# Substitutions in a minibinder against a Corchorus olitorius methyltransferase

The target is the SAM dependent carboxyl methyltransferase from Corchorus olitorius.

Target sequence: MAKEVKEMLFMNKGDGENSYVKSSGYTVPKLTNGEGLPLNKGKIYISKTSLPAVSKAYLSQFQQDFLSFLRCRSSEMVTNGRMVLIIHGRETKDPADRDGCYVWEVLADAISYMVSQGLIDEEKLDSFNVPYYIASRDEVEDLVKKEGSFTTEFMDIIVINTLDITRSTPEFRAKNLRAFTEPIISYQFGEEIMDKLYDKVKEIIVEDSKLGKESTMGVSTIPVLKKIK

Starting binder, the first reference: MKTLKELKKEFLEEIKKKARKLIKENNIRIGIYSIGIFSPYDEDSLFAALAGIVIILPEDADLEKVRKTVKEFVKELYKLI

In silico complex, binder last:
């Protein structure tokens, strides 16, 4: 059990220069203009209203991180060894796709409400971007080719409406969203406002569920990579 | 009422349980990697478990069986949310 847990989480404690986990600075995409002003005000991820430079910065950061990840796995794996990845994905070419962005839009809206109530400084919202990116299959495959140590033998995908496989309430889904996101959100905005923030998140999700606006879609990309060198 | 810490623990235990089954059935190594998310802040990250999982296969792995088992594993993860 202890060994099994360590093996499941060893990337989070990687050592050495090529471990992206060692970087306490998994780098947030650089999202300022030439004057140091935020490019993605009011949002914490890619949005339909974001400038193209925003999605390009997120992709660029993912490219650096994924290439580093592949280099680390290449140094650990024998020739002809295989790994299977399970990563969040999207079916569309648009990185602002609604299903991938929904969680972060809800959080940005809740944080904006807290700003309007004087509970969060607007500068803290405007300067924050999540260290996250949902890549398309093509973006992943292009990076595998660019890195050069692996070939893609399969590129499986799971697309599922989670309500087809479980019956949860919107209140339960909001609670689970909090479990996923609170560590990064509280780091930026402080623990003392988390209850109020996530009460607002719950209100938004409950209302979106009533209006048919909530996204409950899950998309996972499952590449099988073979080391060729 | 479950706390955030309790919810993370329950989810991680379910992932470990399903991963132990994969290991037993396939003699494989499993790691959870956060590809661009949360690694510096949370060793037992619930979000890392959903954002990126790496499975290292033995040389003699049956790829068809592994792919089928992994797809079922992913569906089981989505039932937890």
């Amino acid at each position: 059990m202890a060994k099994e847990v360590k093996e499941m989480l060893f990337m989070n404690k990687g050592d050495g220069e090529n471990s992206y986990v060692k970087s306490s600075g998994y780098t947030v995409p650089k999202l300022t203009n030439g004057e140091g002003l935020p490019l993605n005000k009011g949002k914490i991820y890619i949005s339909k209203t974001s400038l193209p430079a925003v999605s390009k910065a997120y992709l660029s950061q993912f490219q650096q991180d994924f290439l580093s990840f592949l280099r680390c796995r290449s140094s650990e794996m024998v020739t002809n060894g295989r790994m299977v990845l399970i990563i969040h994905g999207r079916e569309t070419k648009d990185p602002a796709d609604r299903d991938g962005c929904y969680v972060w839009e809800v959080l940005a809206d809740a944080i904006s409400y807290m700003v309007s109530q004087g509970l969060i400084d607007e500068e803290k919202l405007d300067s924050f971007n999540v260290p996250y990116y949902i890549a398309s299959r093509d973006e992943v495959e292009d990076l595998v080719k660019k890195e050069g140590s692996f070939t893609t033998e399969f590129m499986d995908i799971i697309v599922i409406n989670t309500l087809d496989i479980t019956r949860s309430t919107p209140e339960f889904r909001a609670k689970n969203l909090r479990a996923f996101t609170e560590p990064i959100i509280s780091y930026q905005f402080g623990e003392e406002i988390m209850d109020k923030l996530y009460d607002k998140v719950k209100e938004i999700i409950v209302e979106d569920s009533k209006l048919g606006k909530e996204s409950t879609m899950g998309v996972s990309t499952i590449p099988v990579l073979k080391k060729i060198k | 009422m479950k706390t955030l810490k309790e919810l993370k623990k329950e989810f991680l235990e379910e992932i470990k349980k399903k991963a132990r089954k994969l290991i037993k059935e396939n003699n494989i190594r499993i790691g959870i990697y956060s590809i661009g998310i949360f690694s510096p802040y949370d060793e037992d990250s619930l979000f890392a478990a959903l954002a990126g999982i790496v499975i290292i296969l033995p040389e003699d792995a049956d790829l068809e069986k592994v792919r089928k088992t992994v797809k079922e594993f992913v569906k089981e993860l989505y039932k937890l949310i």

All structures and outcomes here are computed, so each verdict reflects a predicted interface rather than a measured affinity.

## 1. p.Ile32Phe and p.Tyr33Phe

With p.Ile32Phe and p.Tyr33Phe, engagement with the target likely intensifies. Both sit in the binder's first strand. Ile32 only grazes the target, whereas Phe32 lies against target Leu9 and Met11, plausibly filling more hydrophobic space. Losing its hydroxyl, binder residue 33 keeps target Phe69 but trades Phe10, Met11 and Arg73 for Val21. Either substitution could be responsible, and both enter the reference.

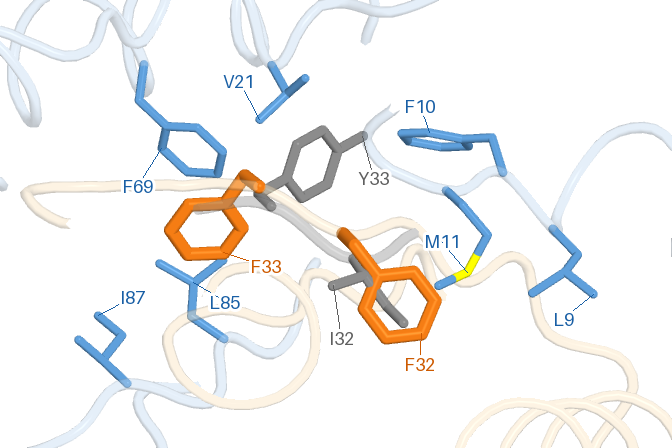
Substitutions p.Ile32Phe and p.Tyr33Phe, with old side chains gray, new ones orange, and target residues including Leu9, Met11, Val21 and Phe69 blue. Dashes in these pictures mark polar contacts in a single prediction; some don't hold up in repeat predictions, and the text doesn't count them.

## 2. p.Phe11Leu and p.Ile30Val

For the p.Phe11Leu and p.Ile30Val mutant, we'd expect binding about on par with the reference's. In the binder's first helix, Leu11 gives up the ring's contacts with target Asn176 and Phe180. In its first strand, Val30 loses a backbone hydrogen bond to target Met8 and hardly reaches Leu9. The contacts don't explain why these losses are tolerated. The reference stays unchanged.

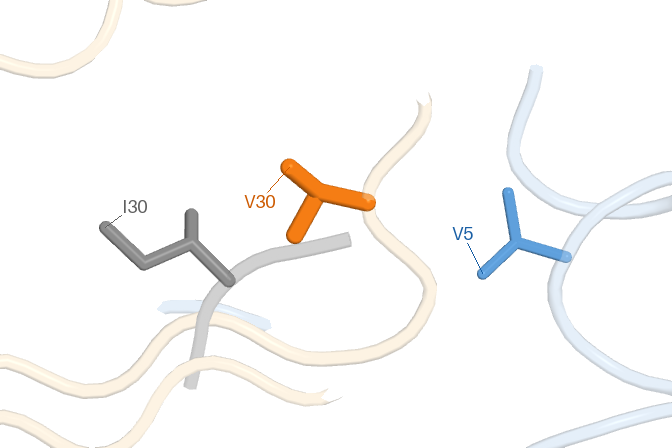
Substitution p.Ile30Val with target Val5, the old binder overlaid on the new pose.

## 3. p.Asn27Met and p.Ile55Thr

The binder with p.Asn27Met and p.Ile55Thr is predicted to bind less avidly than the reference. Binder loop position 27 has no lasting target contact either way. In the second strand, Thr55 preserves the backbone hydrogen bond to target Val84. A polar side chain may suit this hydrophobic neighborhood poorly, but the local contacts don't establish a cause. Neither substitution is kept.

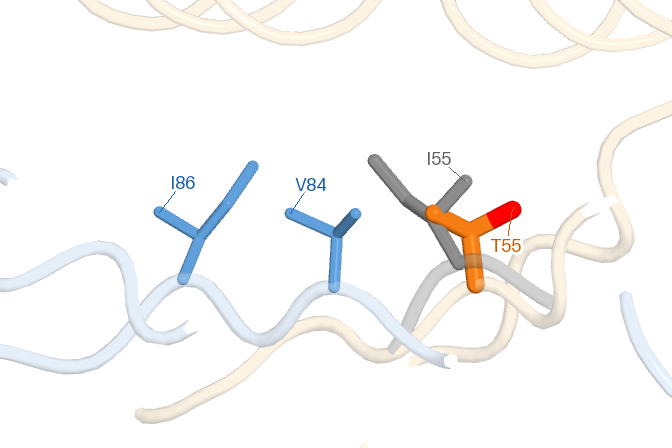
Substitution p.Ile55Thr with target Val84 and Ile86.

## 4. p.Ile53Asn and p.Tyr78Leu

Predicted binding deteriorates after p.Ile53Asn and p.Tyr78Leu. Asn53, in the binder's second strand, maintains the contacts with target Ile86. In the third helix, Leu78 still touches target Ile160 and Gly218 and adds Ile158, but cannot reproduce tyrosine's hydrogen bonds to Ser220 and the Val219 backbone. The missing hydroxyl is a reasonable suspect, although the pose also shifts and Asn53 may contribute. The reference stands.

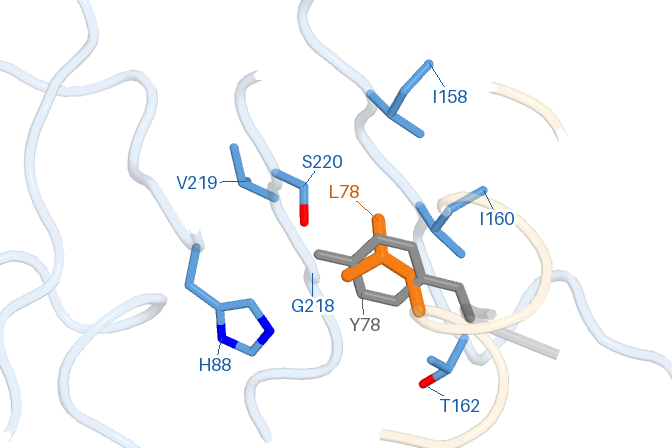
Substitution p.Tyr78Leu with target Ile158, Ile160, Gly218, Val219 and Ser220.

## 5. p.Phe32Tyr and p.Leu57Phe

The prediction for p.Phe32Tyr with p.Leu57Phe is impaired binding. Binder Tyr32 loses phenylalanine's close fit against target Leu9 and Met11, perhaps because a hydroxyl is costly to bury there. Phe57, just past the binder's second strand, retains target Arg82 and Val84 and adds Met83. The pose shifts, and binder Leu4 leaves target Arg178 and Ala179. Both substitutions are dropped.

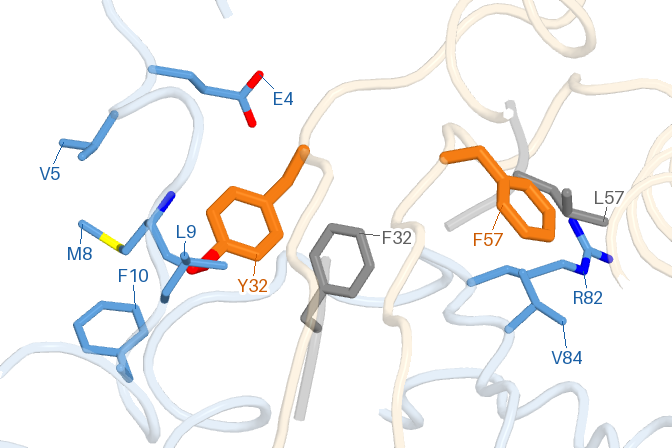
Substitutions p.Phe32Tyr and p.Leu57Phe with target Met8, Leu9, Arg82 and Val84, the old binder overlaid on the new pose.

## 6. p.Phe38Lys and p.Ile56Tyr

With p.Phe38Lys and p.Ile56Tyr in place, the binder is predicted to outperform the reference. Its loop residue Lys38 still touches target Tyr26, while adding a salt bridge to Asp65 and a backbone hydrogen bond with Pro131. In the second strand, where Ile56 makes little contact, Tyr56 reaches target Phe10 and Met77 and hydrogen-bonds to Arg73 and Glu76. Both side chains combine a nonpolar body with a polar tip, which plausibly suits these mixed surfaces. The pair joins the reference.

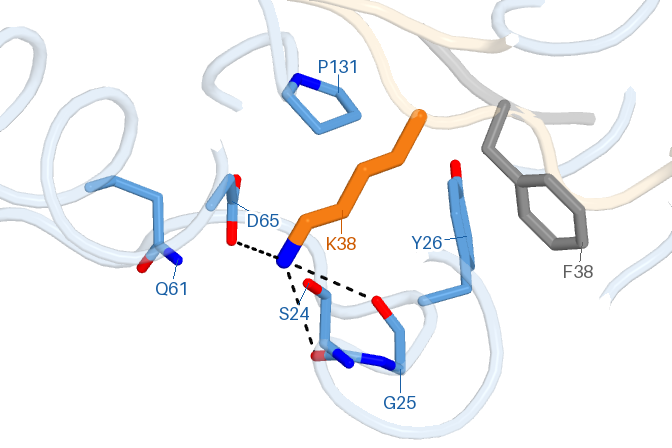
Substitution p.Phe38Lys with target Ser24, Tyr26, Asp65 and Pro131.

## 7. p.Ile30Ala and p.Glu43Ile

With p.Ile30Ala and p.Glu43Ile, engagement likely fades sharply. Binder Ala30 keeps its backbone bond to target Met8, but loses the one to Phe10 and the contact with Leu9. In the binder's loop, Ile43 gives up glutamate's contact with the positively charged target Lys13. Since valine at position 30 also sheds contacts in mutant 2 without evident cost, either alanine is too small or the lost charge matters too. Neither is carried forward.

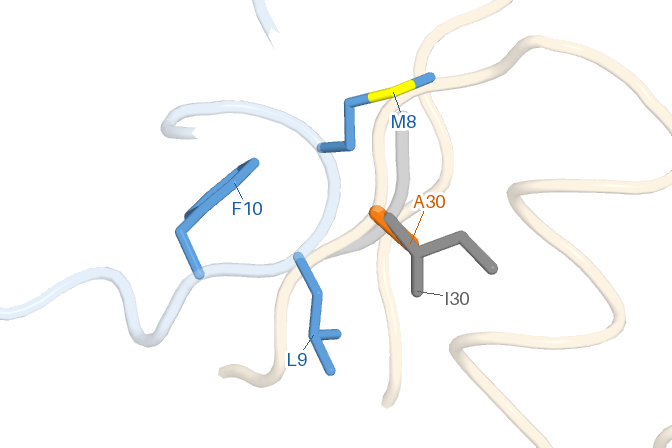
Substitution p.Ile30Ala with target Met8, Leu9 and Phe10.

## 8. p.Lys75Glu and p.Tyr78Met

For the p.Lys75Glu and p.Tyr78Met mutant, we'd expect weaker binding than the reference's. Both lie in the binder's third helix, where Glu75 gains contact with target Ile160. Met78 stays against target Ile160 and Gly218 but forfeits the hydrogen bonds to Val219 and Ser220. This echoes mutant 4 and suggests that hydrophobic bulk cannot replace tyrosine, though neither mutant isolates that position. The reference is retained.

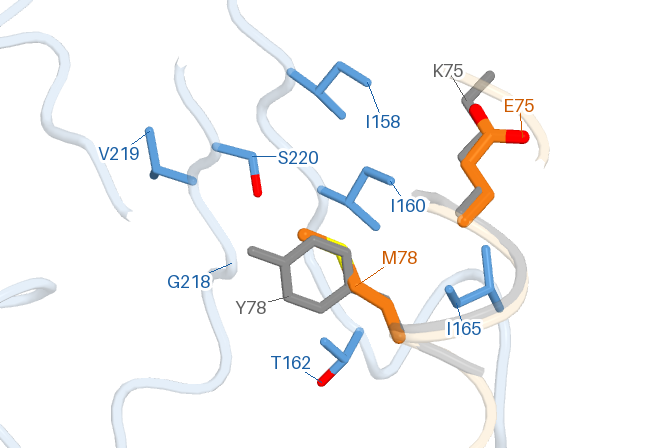
Substitutions p.Lys75Glu and p.Tyr78Met with target Ile160, Gly218, Val219 and Ser220.

## 9. p.Arg20Tyr and p.Phe47Val

The binder with p.Arg20Tyr and p.Phe47Val is expected to bind less avidly than the reference. In its first helix, Tyr20 keeps target Leu9 and adds Val5 and Lys6. In its second, Phe47 rests against target Phe180 and Ile184, while the shorter Val47 finds no consistent partner. Vacating that hydrophobic patch may outweigh the added contacts. Both are set aside.

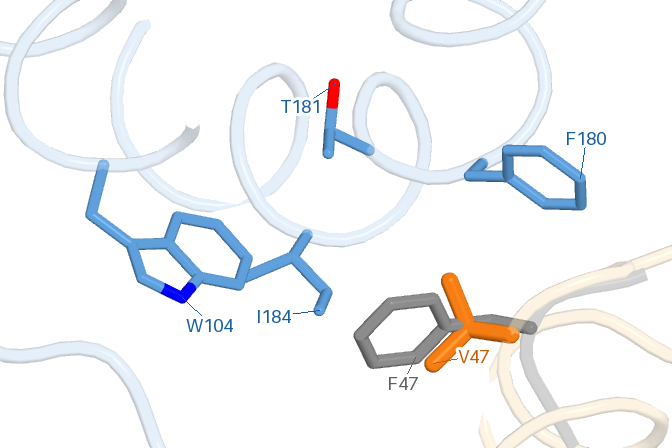
Substitution p.Phe47Val with target Trp104, Phe180, Thr181 and Ile184.

## 10. p.Leu4Thr, p.Ser34Gln and p.Ala51Gly

Modelled binding improves after p.Leu4Thr, p.Ser34Gln and p.Ala51Gly. Early in the binder's first helix, Thr4 keeps target Arg178 and adds Ala179. In the binder's loops, Gln34 exchanges a backbone hydrogen bond to target Tyr20 for contact with Val21, while Gly51, like alanine, only skims the target.

Elsewhere, binder Asp44 gains a salt bridge to target Lys13, and binder Phe47 a backbone hydrogen bond to target His88. The benefit may therefore be partly indirect, and no single substitution can claim it. All three enter the reference.

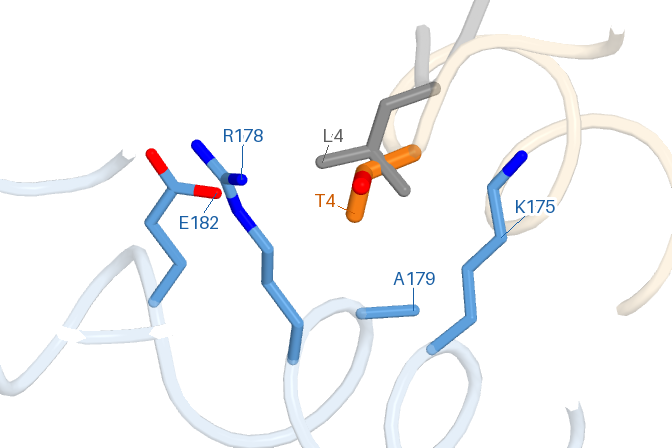
Substitution p.Leu4Thr with target Lys175, Arg178, Ala179 and Glu182.

## 11. p.Gly31Val, p.Glu43Arg and p.Leu57Ile

The prediction for p.Gly31Val, p.Glu43Arg and p.Leu57Ile is severely impaired binding. Val31, in the binder's first strand, gains contact with target Met11, and binder Ile57 preserves leucine's contacts with target Arg82 and Val84. Binder Arg43 loses only glancing contacts with target Met11 and Lys13. These changes don't explain so large a drop, though repulsion from target Lys13 or strain from replacing glycine might. None is kept.

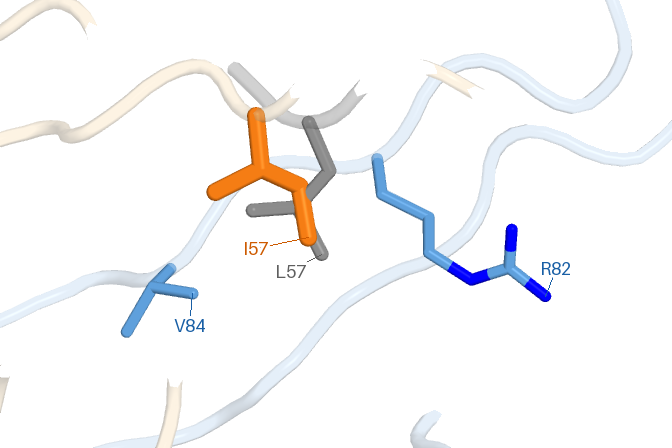
Substitution p.Leu57Ile with target Arg82 and Val84.

## 12. p.Leu46Met, p.Ile55Glu and p.Tyr56Trp

With p.Leu46Met, p.Ile55Glu and p.Tyr56Trp in place, the binder is predicted to underperform the reference by a wide margin. Met46, in its second helix, retains target Phe180 but loses Ala179. Binder Glu55 loses the backbone bond to target Val84, possibly because a charge is unwelcome along this hydrophobic strand. Binder Trp56 keeps only target Met77, without tyrosine's hydrogen bonds to Arg73 and Glu76. The reference holds.

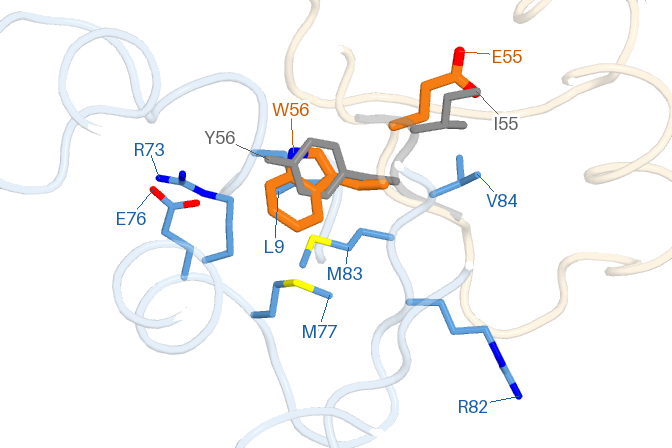
Substitutions p.Ile55Glu and p.Tyr56Trp with target Arg73, Glu76, Met77 and Val84.

## 13. p.Lys8Arg and p.Tyr56Ile

With p.Lys8Arg and p.Tyr56Ile, engagement likely fades. In the binder's first helix, Arg8 firms up lysine's faint contacts with target Ala179 and Pro183 and forms a salt bridge with Glu182. Restoring binder Ile56, however, removes tyrosine's network around target Phe10, Arg73 and Glu76. Together with mutants 6 and 12, this points toward tyrosine as the better fit. Neither substitution is adopted.

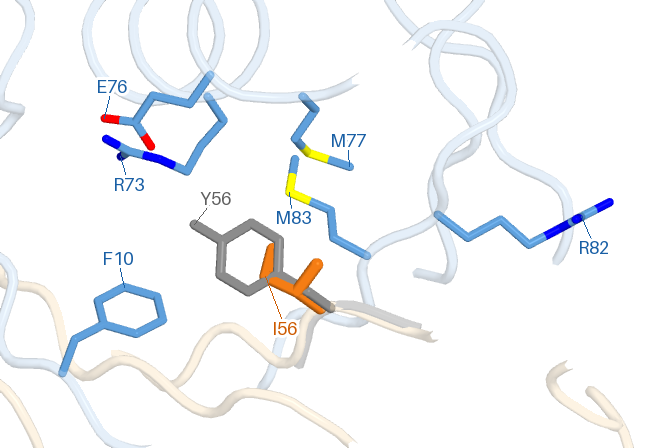
Substitution p.Tyr56Ile with target Phe10, Arg73, Glu76 and Met77.

## 14. p.Lys2Leu and p.Ile23Leu

For the p.Lys2Leu and p.Ile23Leu mutant, we'd expect much weaker binding than the reference's. Near the binder's N-terminus, Leu2 loses a backbone hydrogen bond to target Lys175. In the first helix, Leu23 no longer holds target Met8 and Leu9 as isoleucine does. The two isomers differ in branching, so shape may matter here, although the terminal substitution could share the blame. Both are discarded.

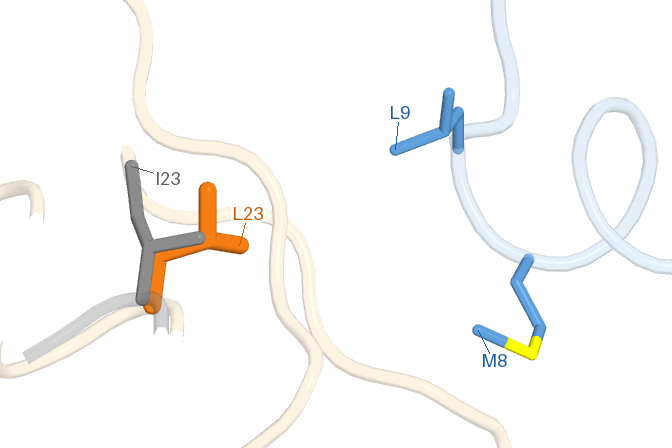
Substitution p.Ile23Leu with target Met8 and Leu9.

## 15. p.Phe11Met, p.Phe32Tyr and p.Phe47Leu

The binder with p.Phe11Met, p.Phe32Tyr and p.Phe47Leu is predicted to bind less avidly than the reference. Its Met11 keeps target Asn176 and swaps Phe172 for Phe180. Its Tyr32 retains target Met11 but loses Leu9 and the backbone bonds to Phe10 and Asn12. Its Leu47 keeps the backbone bond to target His88, yet lacks the ring's contacts with His88, Trp104, Tyr132 and Phe180. That aromatic pocket seems to prefer phenylalanine, consistent with mutant 9. The reference is unchanged.

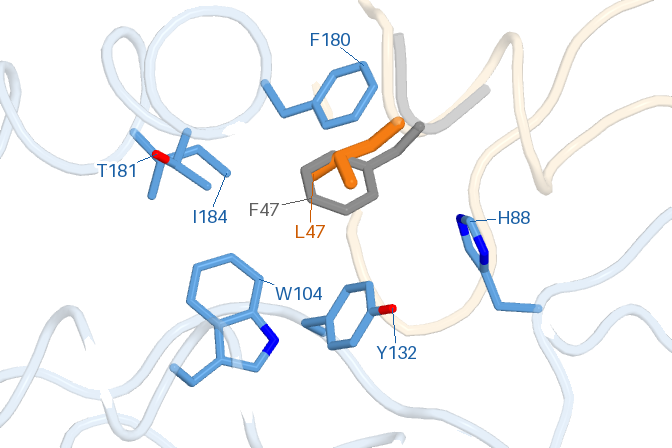
Substitution p.Phe47Leu with target His88, Trp104, Tyr132 and Phe180.

## 16. p.Leu7His, p.Lys16Pro and p.Lys79Ser

Predicted binding deteriorates greatly after p.Leu7His, p.Lys16Pro and p.Lys79Ser. Binder His7 retains target Phe172 and Lys175 and adds a hydrogen bond to Asn176, while Ser79, in the binder's third helix, still touches target Ile165. Binder Pro16 loses lysine's contact with target Leu9, and the pose shifts. Proline lacks a backbone hydrogen bond donor, so it may distort the first helix, which carries both positions 7 and 16. None is carried forward.

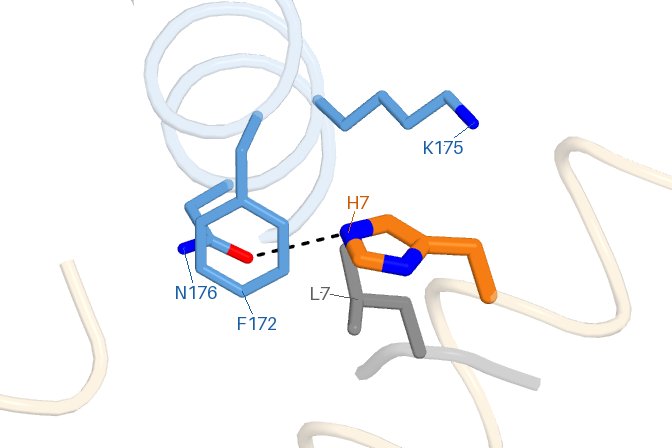
Substitution p.Leu7His with target Phe172, Lys175 and Asn176.

## What this target wants from a binder

The best design is mutant 10, predicted to bind far better than the start, with a confidently modelled interface. It carries p.Leu4Thr, p.Ile32Phe, p.Tyr33Phe, p.Ser34Gln, p.Phe38Lys, p.Ala51Gly and p.Ile56Tyr.

Final sequence: MKTTKELKKEFLEEIKKKARKLIKENNIRIGFFQIGIKSPYDEDSLFAALGGIVIYLPEDADLEKVRKTVKEFVKELYKLI

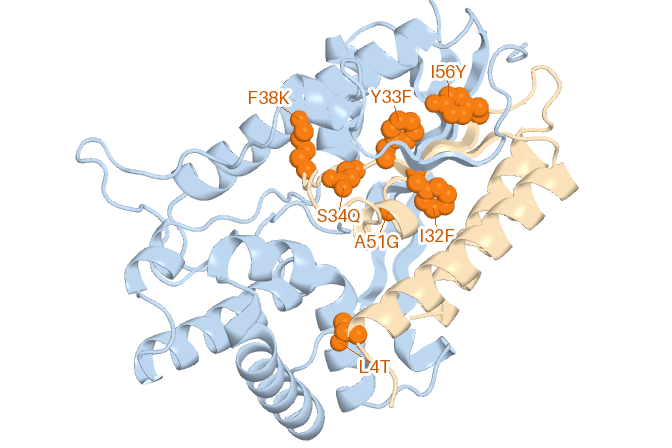
The whole final complex, with the target pale blue, the binder pale orange and side chains that differ from the start as orange spheres.

The predictions favor two stretches of backbone pairing: binder residues 30 and 32 with target Met8, Phe10 and Asn12, and binder residues 52 to 57 with target Arg82, Val84 and Ile86. Around these, they favor closely fitting hydrophobic side chains, with binder Ile23, Ile30 and Phe32 surrounding target Leu9, binder Phe33 on target Phe69, and binder Phe47 in the aromatic pocket beside target Phe180.

Polar groups appear useful where they have partners. Binder Lys38 meets target Asp65, binder Tyr56 meets target Arg73 and Glu76, and binder Tyr78 meets target Val219 and Ser220.

On the binder, the predictions argue against tyrosine at 32, smaller aliphatic residues at 47, polar or charged residues at 55, replacing the tyrosines at 56 and 78, and proline within the first helix. Replacing Ile23 or Glu43 also deserves caution. Because every mutant combines substitutions, each of these preferences remains an inference.